Engineer: What are we looking at? Let's start with the target, a cupin domain-containing protein from Alphaproteobacteria: MTMSDTTNLVKPSERNYGLEHVAIGVDVRVSAQTFEGDQCVPWHRHTEITDTFFCLEGIGRIQIKGRSEDALVAVGERFDVTPGLEHRVSSADGKRCRMILVQGVGKADFIRGSQS
And the starting binder, a minibinder of 94 residues: MLKSRSEIEKMSDKELEKEVKKLAKEAIKKKDKKKKKLIKKFQKEILSKKLSPKNKYDKVLIVVLVVLLIVFPGSENDVKAIIKFIKKDFLSPS

Modelled complex:
């Protein structure tokens, strides 16, 4: 077993959305993500960490593989993606959406799904 | 600096309220006039209501959100959004 992914984020060269790192503490990772148009975090999963999204601006869209309904996250709303769930993150309507992502403690990985 | 996740999860509700009040005071010192006004209003609401985390992880989220008021260089609207979330999901009527 190789370490196929030692980060929990899309590489900078592959990223088409806005990302700001926020240093908060020793065992909690926080970033701010901005999405417009077709920008997205592509389909992926984490083996151990929970992704918790808080919407600051616009409406976020979180798709989860196997679920028919997308999670729409409006300003002041929260959505948690538990470990193992393959998900994709974007703007709900293509308008500017900005979310805080809090990632809990656990193995930091980013396992791409087969979908884009 | 944010306490560890383990330290936060072990806090009683009273200890959590004390920590949040401390962090809110720190945020007030560091923010411009408009953001300061928003955070002072939030601080007043904490005094009149109770924080009601549903579980240990919610305690961590509350602290993270309040720390964001100190460290995140967001707009006035970002401050409003963070406060709105804390109020909606974590403050209960007294």
């Amino acid at each position: 077993m190789t370490m196929s992914d030692t980060t929990n984020l899309v590489k900078p060269s592959e990223r088409n959305y806005g990302l700001e790192h926020v240093a908060i503490g020793v065992d909690v990772r926080v970033s701010a993500q901005t999405f417009e148009g077709d920008q997205c975090v592509p389909w992926h999963r984490h083996t151990e960490i929970t992704d918790t999204f808080f919407c600051l601006e616009g409406i976020g869209r979180i798709q989860i593989k196997g679920r028919s309904e997308d999670a729409l996250v409006a300003v002041g709303e929260r959505f948690d993606v538990t470990p193992g769930l393959e998900h994709r993150v974007s703007s709900a309507d293509g308008k500017r959406c900005r979310m805080i992502l809090v990632q809990g403690v656990g193995k930091a990985d980013f396992i791409r799904g087969s979908q884009s | 600096m944010l306490k560890s996740r383990s330290e936060i999860e072990k806090m009683s509700d009273k200890e959590l309220e004390k920590e949040v009040k401390k962090l809110a005071k720190e945020a007030i010192k560091k923010k411009d006039k408009k953001k300061k006004k928003l955070i002072k209003k939030f601080q007043k609401e904490i005094l009149s209501k109770k924080l009601s985390p549903k579980n240990k992880y919610d305690k961590v989220l509350i602290v993270v959100l309040v720390v964001l008021l100190i460290v995140f260089p967001g707009s006035e609207n970002d401050v409003k959004a963070i406060i709105k979330f804390i109020k909606k999901d974590f403050l209960s009527p007294s």

Analyst: Nothing discussed here has been made or tested in a lab; the structures and the binding effects alike are computed.

Engineer: What does the site on the target look like?

Analyst: It is mostly a greasy patch on strands, with target residues Val30, Ala32, Phe54, Leu56, Ile100 and Val102. Loops border it, one running from Val22 to Val28 and another holding Gly104 and Val105. Charges sit among them: Glu20, Glu57, Glu77, Asp80, Arg78 and Arg98. In the starting model, the binder's helix 4 lays Leu61, Val64, Leu65 and Leu68 on the patch, while helix 5 adds Ala81 and Phe85. Binder Asp58 and Asp78 form salt bridges with target Arg78 and Arg98.

Engineer: Take L68E, on helix 4. How would its affinity compare with the starting design's?

Analyst: Much lower, by prediction. Leu68 rests on target Val22 and Ile100, whereas the model finds no settled placement for Glu68. Probably a negative charge is poorly served by such oily neighbors.

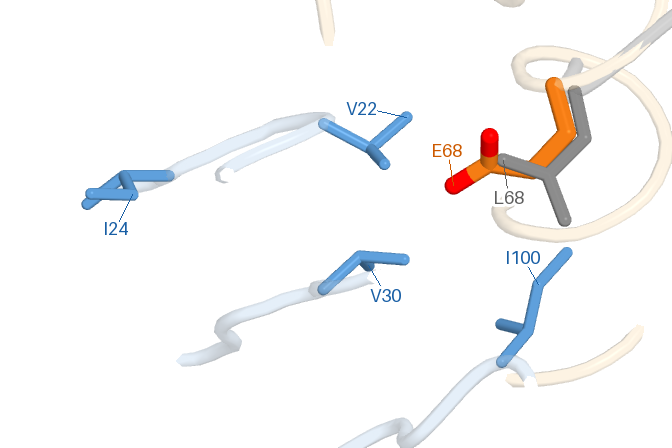
Close-up of L68E, with the old side chain in gray, the new one in orange and target residues Val22, Ile24, Val30 and Ile100 in blue. In every panel, a dashed line is a polar contact in that particular model; the text follows the consensus of the predictions, so the two can differ.

Engineer: Same position, back on the starting design: L68W. Which way does affinity move?

Analyst: Downward, the model says, though less steeply. Trp68 still covers Val22 and Ile100, but binder Phe72 loses its contacts with Leu56 and Ile100. Val64 gains Val28 and Val102. One reading is that the large ring system crowds its surroundings.

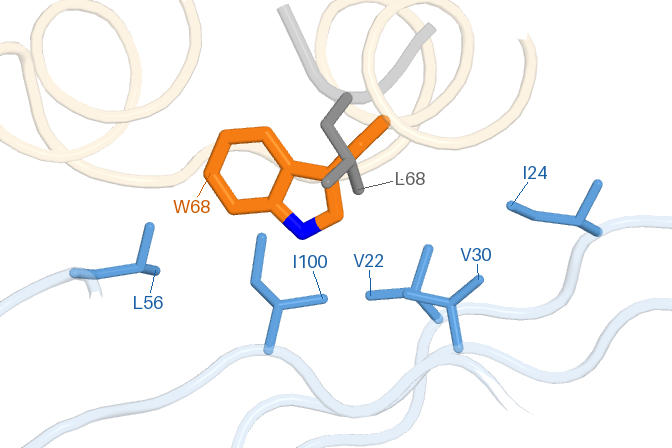
Close-up of L68W, with target residues Val22, Ile24, Val30, Leu56 and Ile100.

Engineer: Now a double swap, V71I at the end of helix 4 with F72E in the loop just after it. Would the binder hold the target any differently?

Analyst: Yes, far more weakly, as predicted. Phe72 covers Val22, Ala32, Leu56, Arg98 and Ile100. Glu72 gives up that broad greasy contact for a salt bridge with Arg98, and it sits near target Glu20, a like charge. Ile71 touches Val22 more firmly than Val71 did. The loss of hydrophobic cover may be what hurts, but the two swaps came together, so neither can be blamed alone.

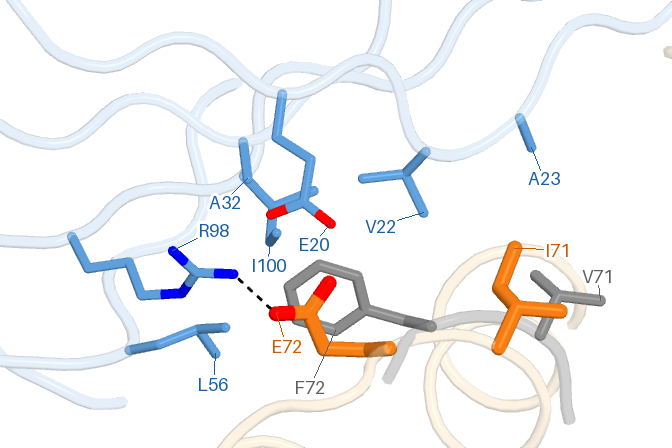
Close-up of V71I and F72E, with target residues Glu20, Val22, Ala23, Ala32, Leu56, Arg98 and Ile100.

Engineer: The starting design is still the best design so far, then. Imagine it with only V64L, on helix 4. How does affinity compare?

Analyst: Much lower, according to the prediction. Val64 sits against target Val30; Leu64 gets no pose the model trusts. The swap keeps the character greasy and adds only a little bulk, so the space here may be tight.

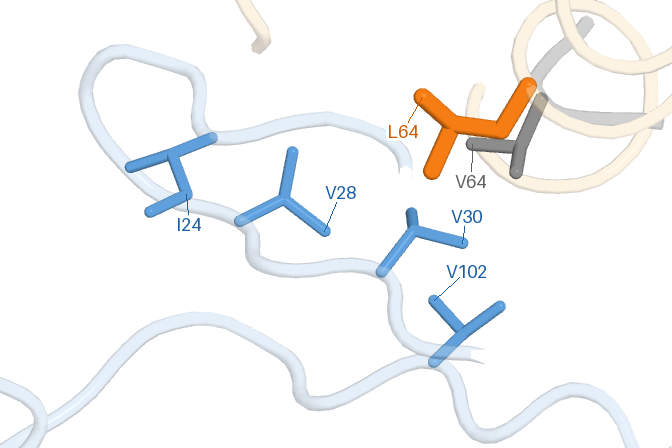
Close-up of V64L, with target residues Ile24, Val28, Val30 and Val102.

Engineer: Another pair: R5F on helix 1 and L68M on helix 4. Which direction?

Analyst: Nowhere much; predicted affinity stays put. Residue 5 keeps its backbone hydrogen bond to target Asp27, and Phe5 spreads over Val28, Gly104 and Val105, where Arg5 met only Val105. Met68 holds on to Val22 and Ile100. The added contact at position 5 brings no visible gain, though one swap could be masking the other.

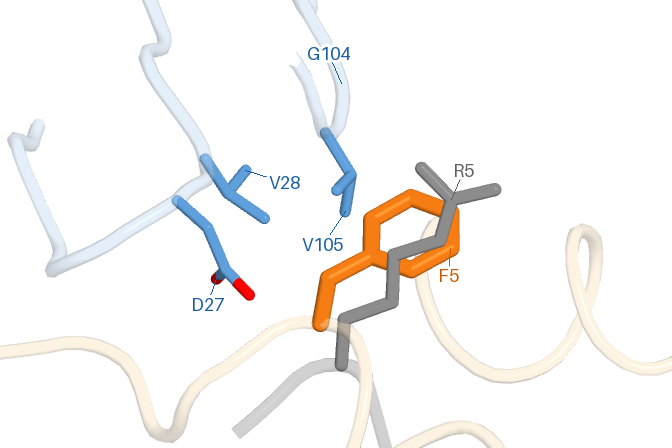
Close-up of R5F, with target residues Asp27, Val28, Gly104 and Val105.

Engineer: Over to helix 5, with K84Q. Does the binder behave any differently from the best design so far?

Analyst: Essentially no, on the computed ranking. Lysine and glutamine both only graze target Val75 and Gly76. Trading a charged side chain for a neutral polar one seems to matter little where contact is this light.

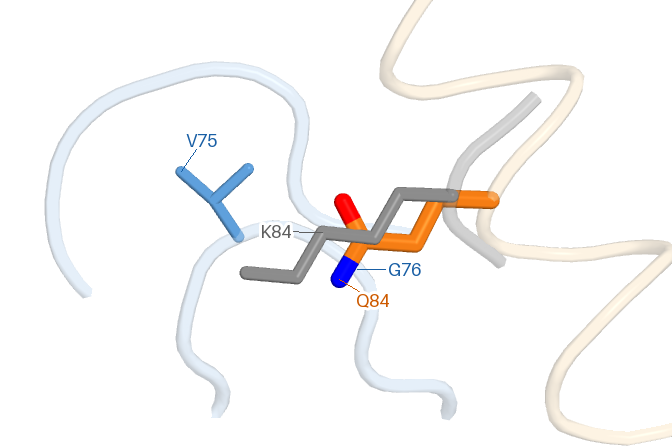
Close-up of K84Q, with target residues Val75 and Gly76.

Engineer: Suppose the starting design takes Y57L on helix 4 and F90L on helix 5. How would its affinity compare?

Analyst: Lower, the model expects. Tyr57 makes a hydrogen bond to target Thr52; Leu57 cannot replace it and merely brushes Thr50. Phe90 had a faint touch on Arg78, and Leu90 has no lasting contact. The lost hydrogen bond is a plausible cause, but the pair was not separated.

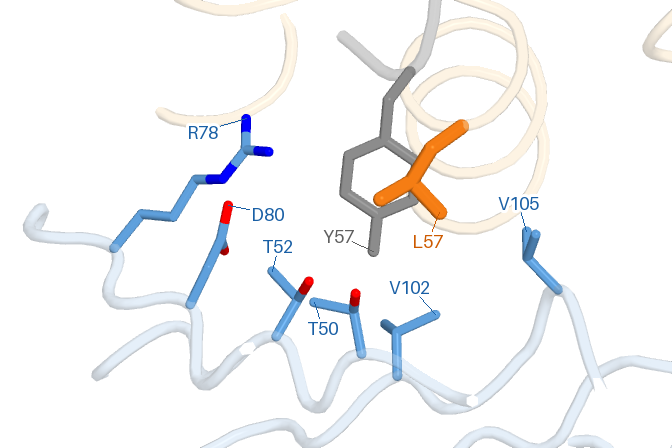
Close-up of Y57L, with target residues Thr50, Thr52, Arg78, Asp80, Val102 and Val105.

Engineer: Position 84 again, this time K84E. Which way does affinity go?

Analyst: It is predicted to hold level. Glu84 loses even the light touch on Val75 and Gly76. Reversing the charge costs nothing visible, perhaps because the lysine was contributing so little.

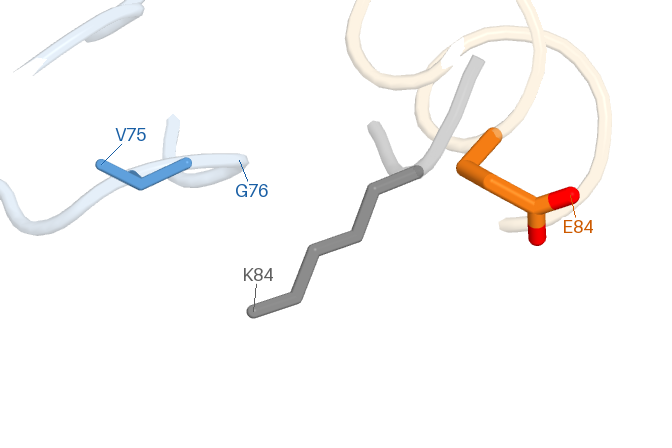
Close-up of K84E, with target residues Val75 and Gly76.

Engineer: And L61F, in the middle of helix 4: would binding change?

Analyst: Yes, it is predicted to weaken. Phe61 reaches the same four target residues as Leu61, namely Thr52, Phe54, Arg78 and Val102, so the contact list does not explain the drop. The bulkier ring may simply fit less well.

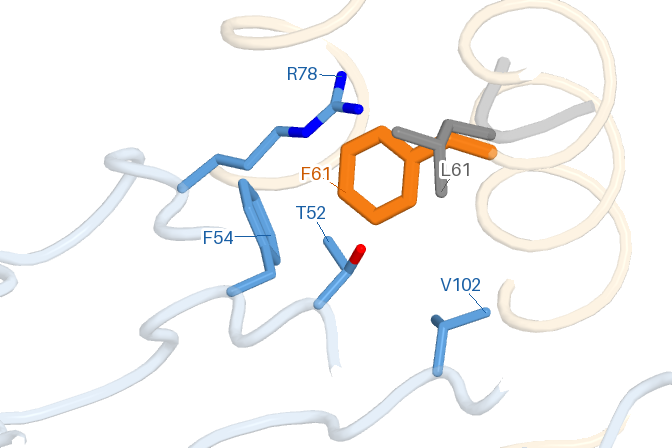
Close-up of L61F, with target residues Thr52, Phe54, Arg78 and Val102.

Engineer: On helix 5, F85L. How does affinity compare with the starting design, still our reference?

Analyst: Higher, by prediction, so F85L is carried forward. Leu85 keeps Phe54, Gly76 and Glu77 but lets go of Arg78, and binder Leu2 loses Val28. Fewer contacts with a better ranking is not something the contacts explain; a smaller side chain may suit this spot.

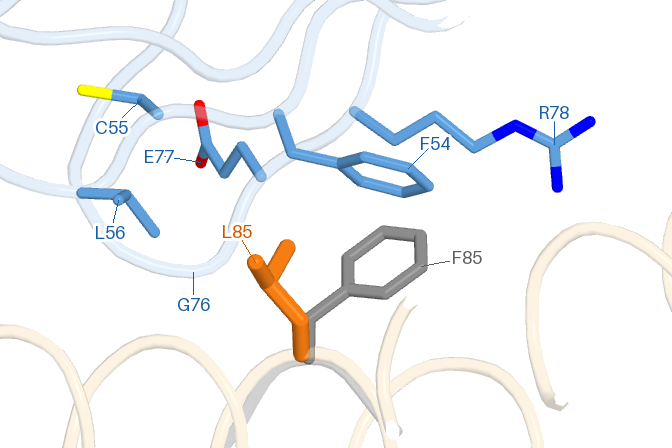
Close-up of F85L, with target residues Phe54, Cys55, Leu56, Gly76, Glu77 and Arg78.

Engineer: With Leu85 in place, try F72L in the loop after helix 4. Which direction?

Analyst: Neither; the predicted affinity is about unchanged. Phe72 covers five target residues, while Leu72 only skims Val22, Leu56 and Arg98. The aromatic ring apparently isn't essential here, despite all its contacts.

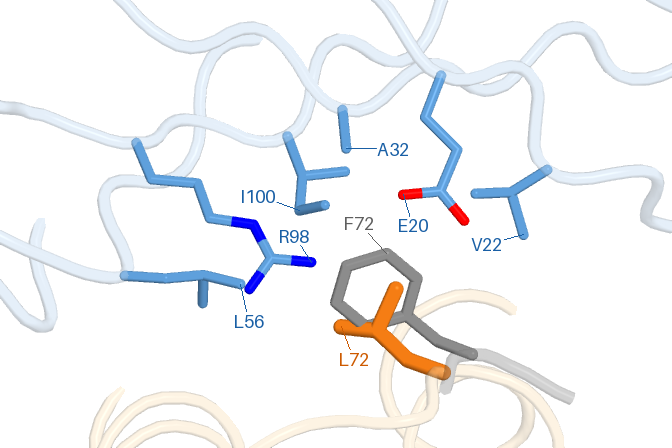
Close-up of F72L, with target residues Glu20, Val22, Ala32, Leu56, Arg98 and Ile100.

Engineer: Back to position 61, with L61Q. Would the binder grip the target any differently from the best design so far?

Analyst: Yes, much more weakly in the prediction. Gln61 stays on Thr52 and Phe54 but loses Val102. A new salt bridge between binder Asp89 and target Arg78 doesn't rescue it. A polar amide is likely a poor match for this greasy stretch.

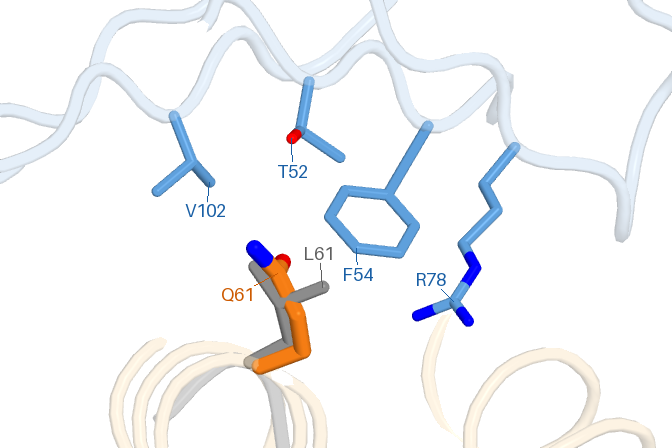
Close-up of L61Q, with target residues Thr52, Phe54, Arg78 and Val102.

Engineer: Position 84 once more, K84L on the design carrying Leu85. How would affinity compare?

Analyst: Higher, the model predicts, and K84L joins F85L in the best design so far. Lys84 and Leu84 both rest on target Gly76, so the contacts barely differ. Perhaps an uncharged, greasy side chain is simply more at ease here; the polar Gln and the acidic Glu brought no gain, though they were tried with Phe85 present.

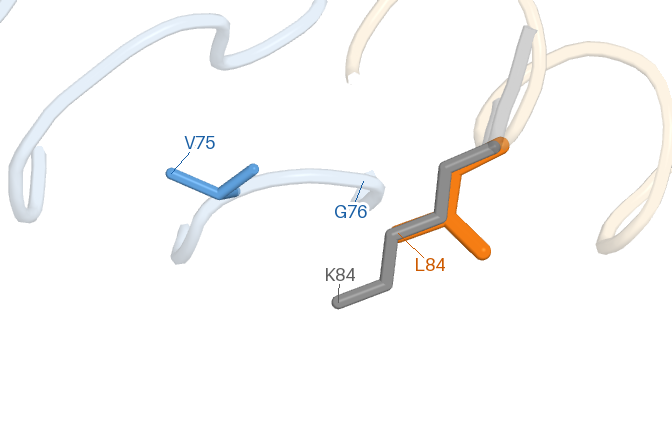
Close-up of K84L, with target residues Val75 and Gly76.

Engineer: What about L91M, in the loop after helix 5? Which way does affinity move?

Analyst: It is expected to stay where it is. Neither Leu91 nor Met91 has lasting contact with the target, and one greasy side chain replaces another, so there is little to change.

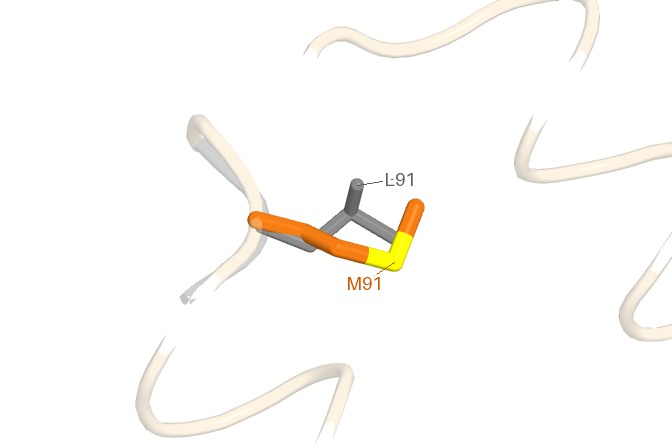
Close-up of L91M, with no target residue close enough to be drawn.

Engineer: And K3M, near the start of the chain: any difference?

Analyst: Practically none is predicted. Lys3 grazes target Val26 and Met3 grazes Gly25. Losing the positive charge seems not to matter at so slight a contact.

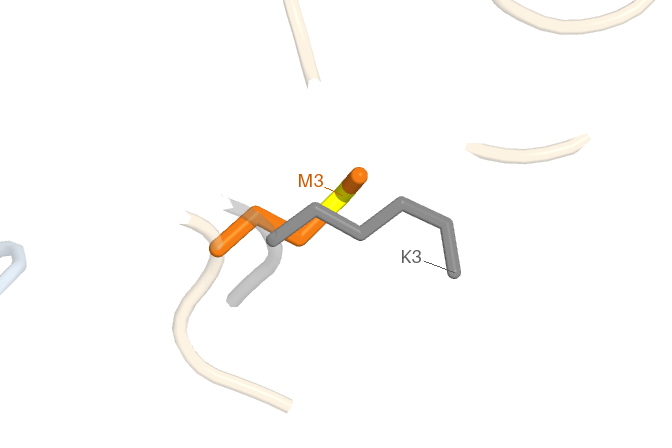
Close-up of K3M, with no target residue close enough to be drawn.

Engineer: Now two swaps on helix 5, L85M and D89N, added to Leu84. How does the affinity compare?

Analyst: Higher, as computed, so both are kept. Met85 stays on Phe54 and Gly76 and trades Glu77 for Leu56. Asp89 only brushed Arg78; Asn89 rests on it, and its side chain hydrogen-bonds to the backbone of Gly76. Both changes look favorable, but nothing shows how the gain divides between them.

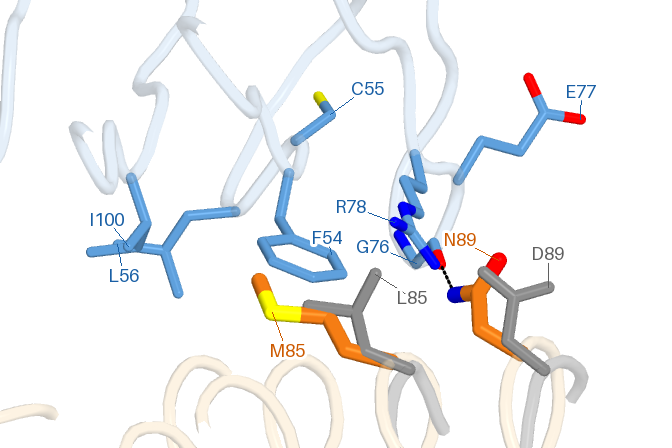
Close-up of L85M and D89N, with target residues Phe54, Cys55, Leu56, Gly76, Glu77, Arg78 and Ile100.

Engineer: On that design, R5M on helix 1 with L65Y on helix 4. Which direction?

Analyst: Sharply downward, by prediction. Met5 keeps the backbone hydrogen bond to Asp27 and touches Asp27, Val28, Gly104 and Val105. Tyr65 still meets Phe54, as Leu65 did, yet neighboring Leu61 loses Phe54 and Val64 loses Ile24. The larger, more polar tyrosine may be the trouble, but the pair leaves that open.

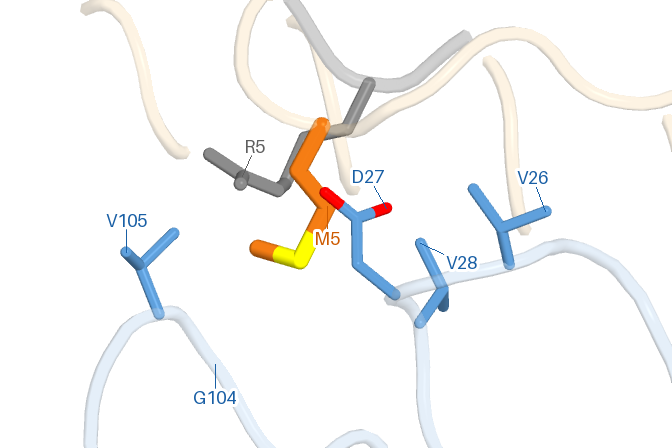
Close-up of R5M, with target residues Val26, Asp27, Val28, Gly104 and Val105.

Engineer: Then R5E by itself. Would binding differ from the best design so far?

Analyst: No real difference is predicted. Glu5 keeps the backbone hydrogen bond to Asp27 and the contacts with Val28 and Val105. Its side chain adds a hydrogen bond to the backbone of Val105 but brings a negative charge close to Asp27. Those two effects may roughly cancel.

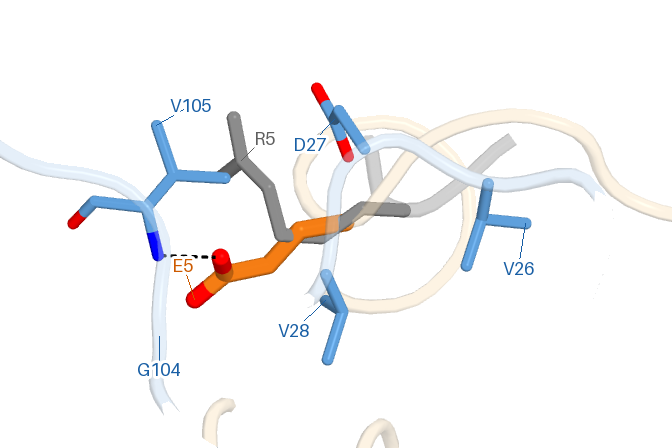
Close-up of R5E, with target residues Val26, Asp27, Val28, Gly104 and Val105.

Engineer: One more pair, F72L with M85F. How would the affinity compare?

Analyst: Much lower, the prediction says. Phe85 regains Glu77 and Arg78 but loses Leu56, and binder Asp78 and Lys88 lose contacts with Leu56 and Glu77. Leu72 touches its surroundings only lightly. Since F72L alone was neutral in an earlier design, the bulky Phe85 is the likelier culprit, though not a proven one.

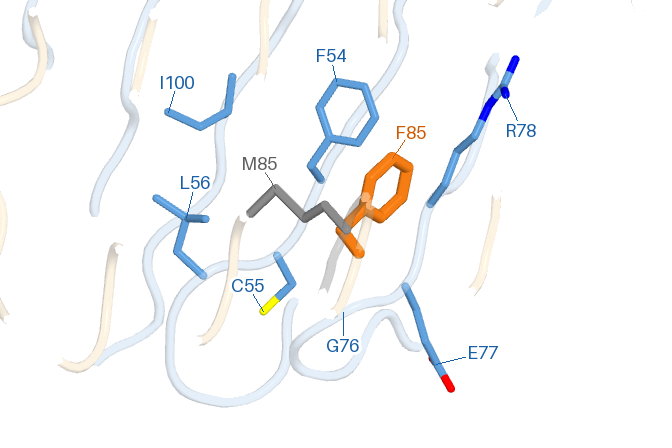
Close-up of M85F, with target residues Phe54, Cys55, Leu56, Gly76, Glu77, Arg78 and Ile100.

Engineer: So which design ends up on top?

Analyst: The one carrying K84L, F85M and D89N relative to the start. It is predicted to bind far more strongly than the starting design, and its modelled interface is confident. Its sequence: MLKSRSEIEKMSDKELEKEVKKLAKEAIKKKDKKKKKLIKKFQKEILSKKLSPKNKYDKVLIVVLVVLLIVFPGSENDVKAIILMIKKNFLSPS

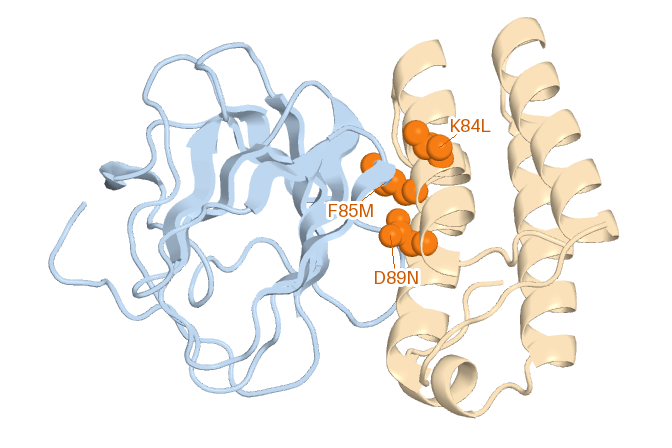
The whole final complex, with the target in pale blue, the binder in pale orange and the side chains that differ from the start as orange spheres.

Engineer: What does this target want from a binder?

Analyst: The predictions favor a greasy helix 4 of carefully limited size. Position 61 does best as leucine: phenylalanine costs affinity and glutamine costs more. Position 64 favors valine over leucine. Position 68 wants a medium-sized greasy side chain: leucine serves, methionine looks tolerable from a paired swap, tryptophan is worse and glutamate far worse. Leu65, on Phe54, is best left alone, since its one replacement came in a pair that fell badly.

On helix 5, the predictions favor leucine at 84 and a flexible, unbranched methionine at 85, or leucine, rather than phenylalanine. Asparagine at 89 looks useful beside Gly76 and Arg78, though it arrived together with Met85.

Some positions are forgiving. Position 5 accepts arginine or glutamate, and apparently phenylalanine, perhaps because its backbone holds Asp27 whatever the side chain. Position 72 accepts phenylalanine or leucine, while glutamate is suspect. Positions 3 and 91 hardly matter in the swaps tried.

Around the rim, keep Tyr57 for its hydrogen bond to Thr52, with the caution that its loss was tested only in a pair. Asp58 facing Arg78, Asp78 facing Arg98 and Lys88 facing Glu77 pair opposite charges sensibly, but no swap tested them. Above all, avoid putting charge or extra bulk into the greasy center, and don't count contacts as if each were a gain: Phe85 touched more than Leu85 and still ranked lower.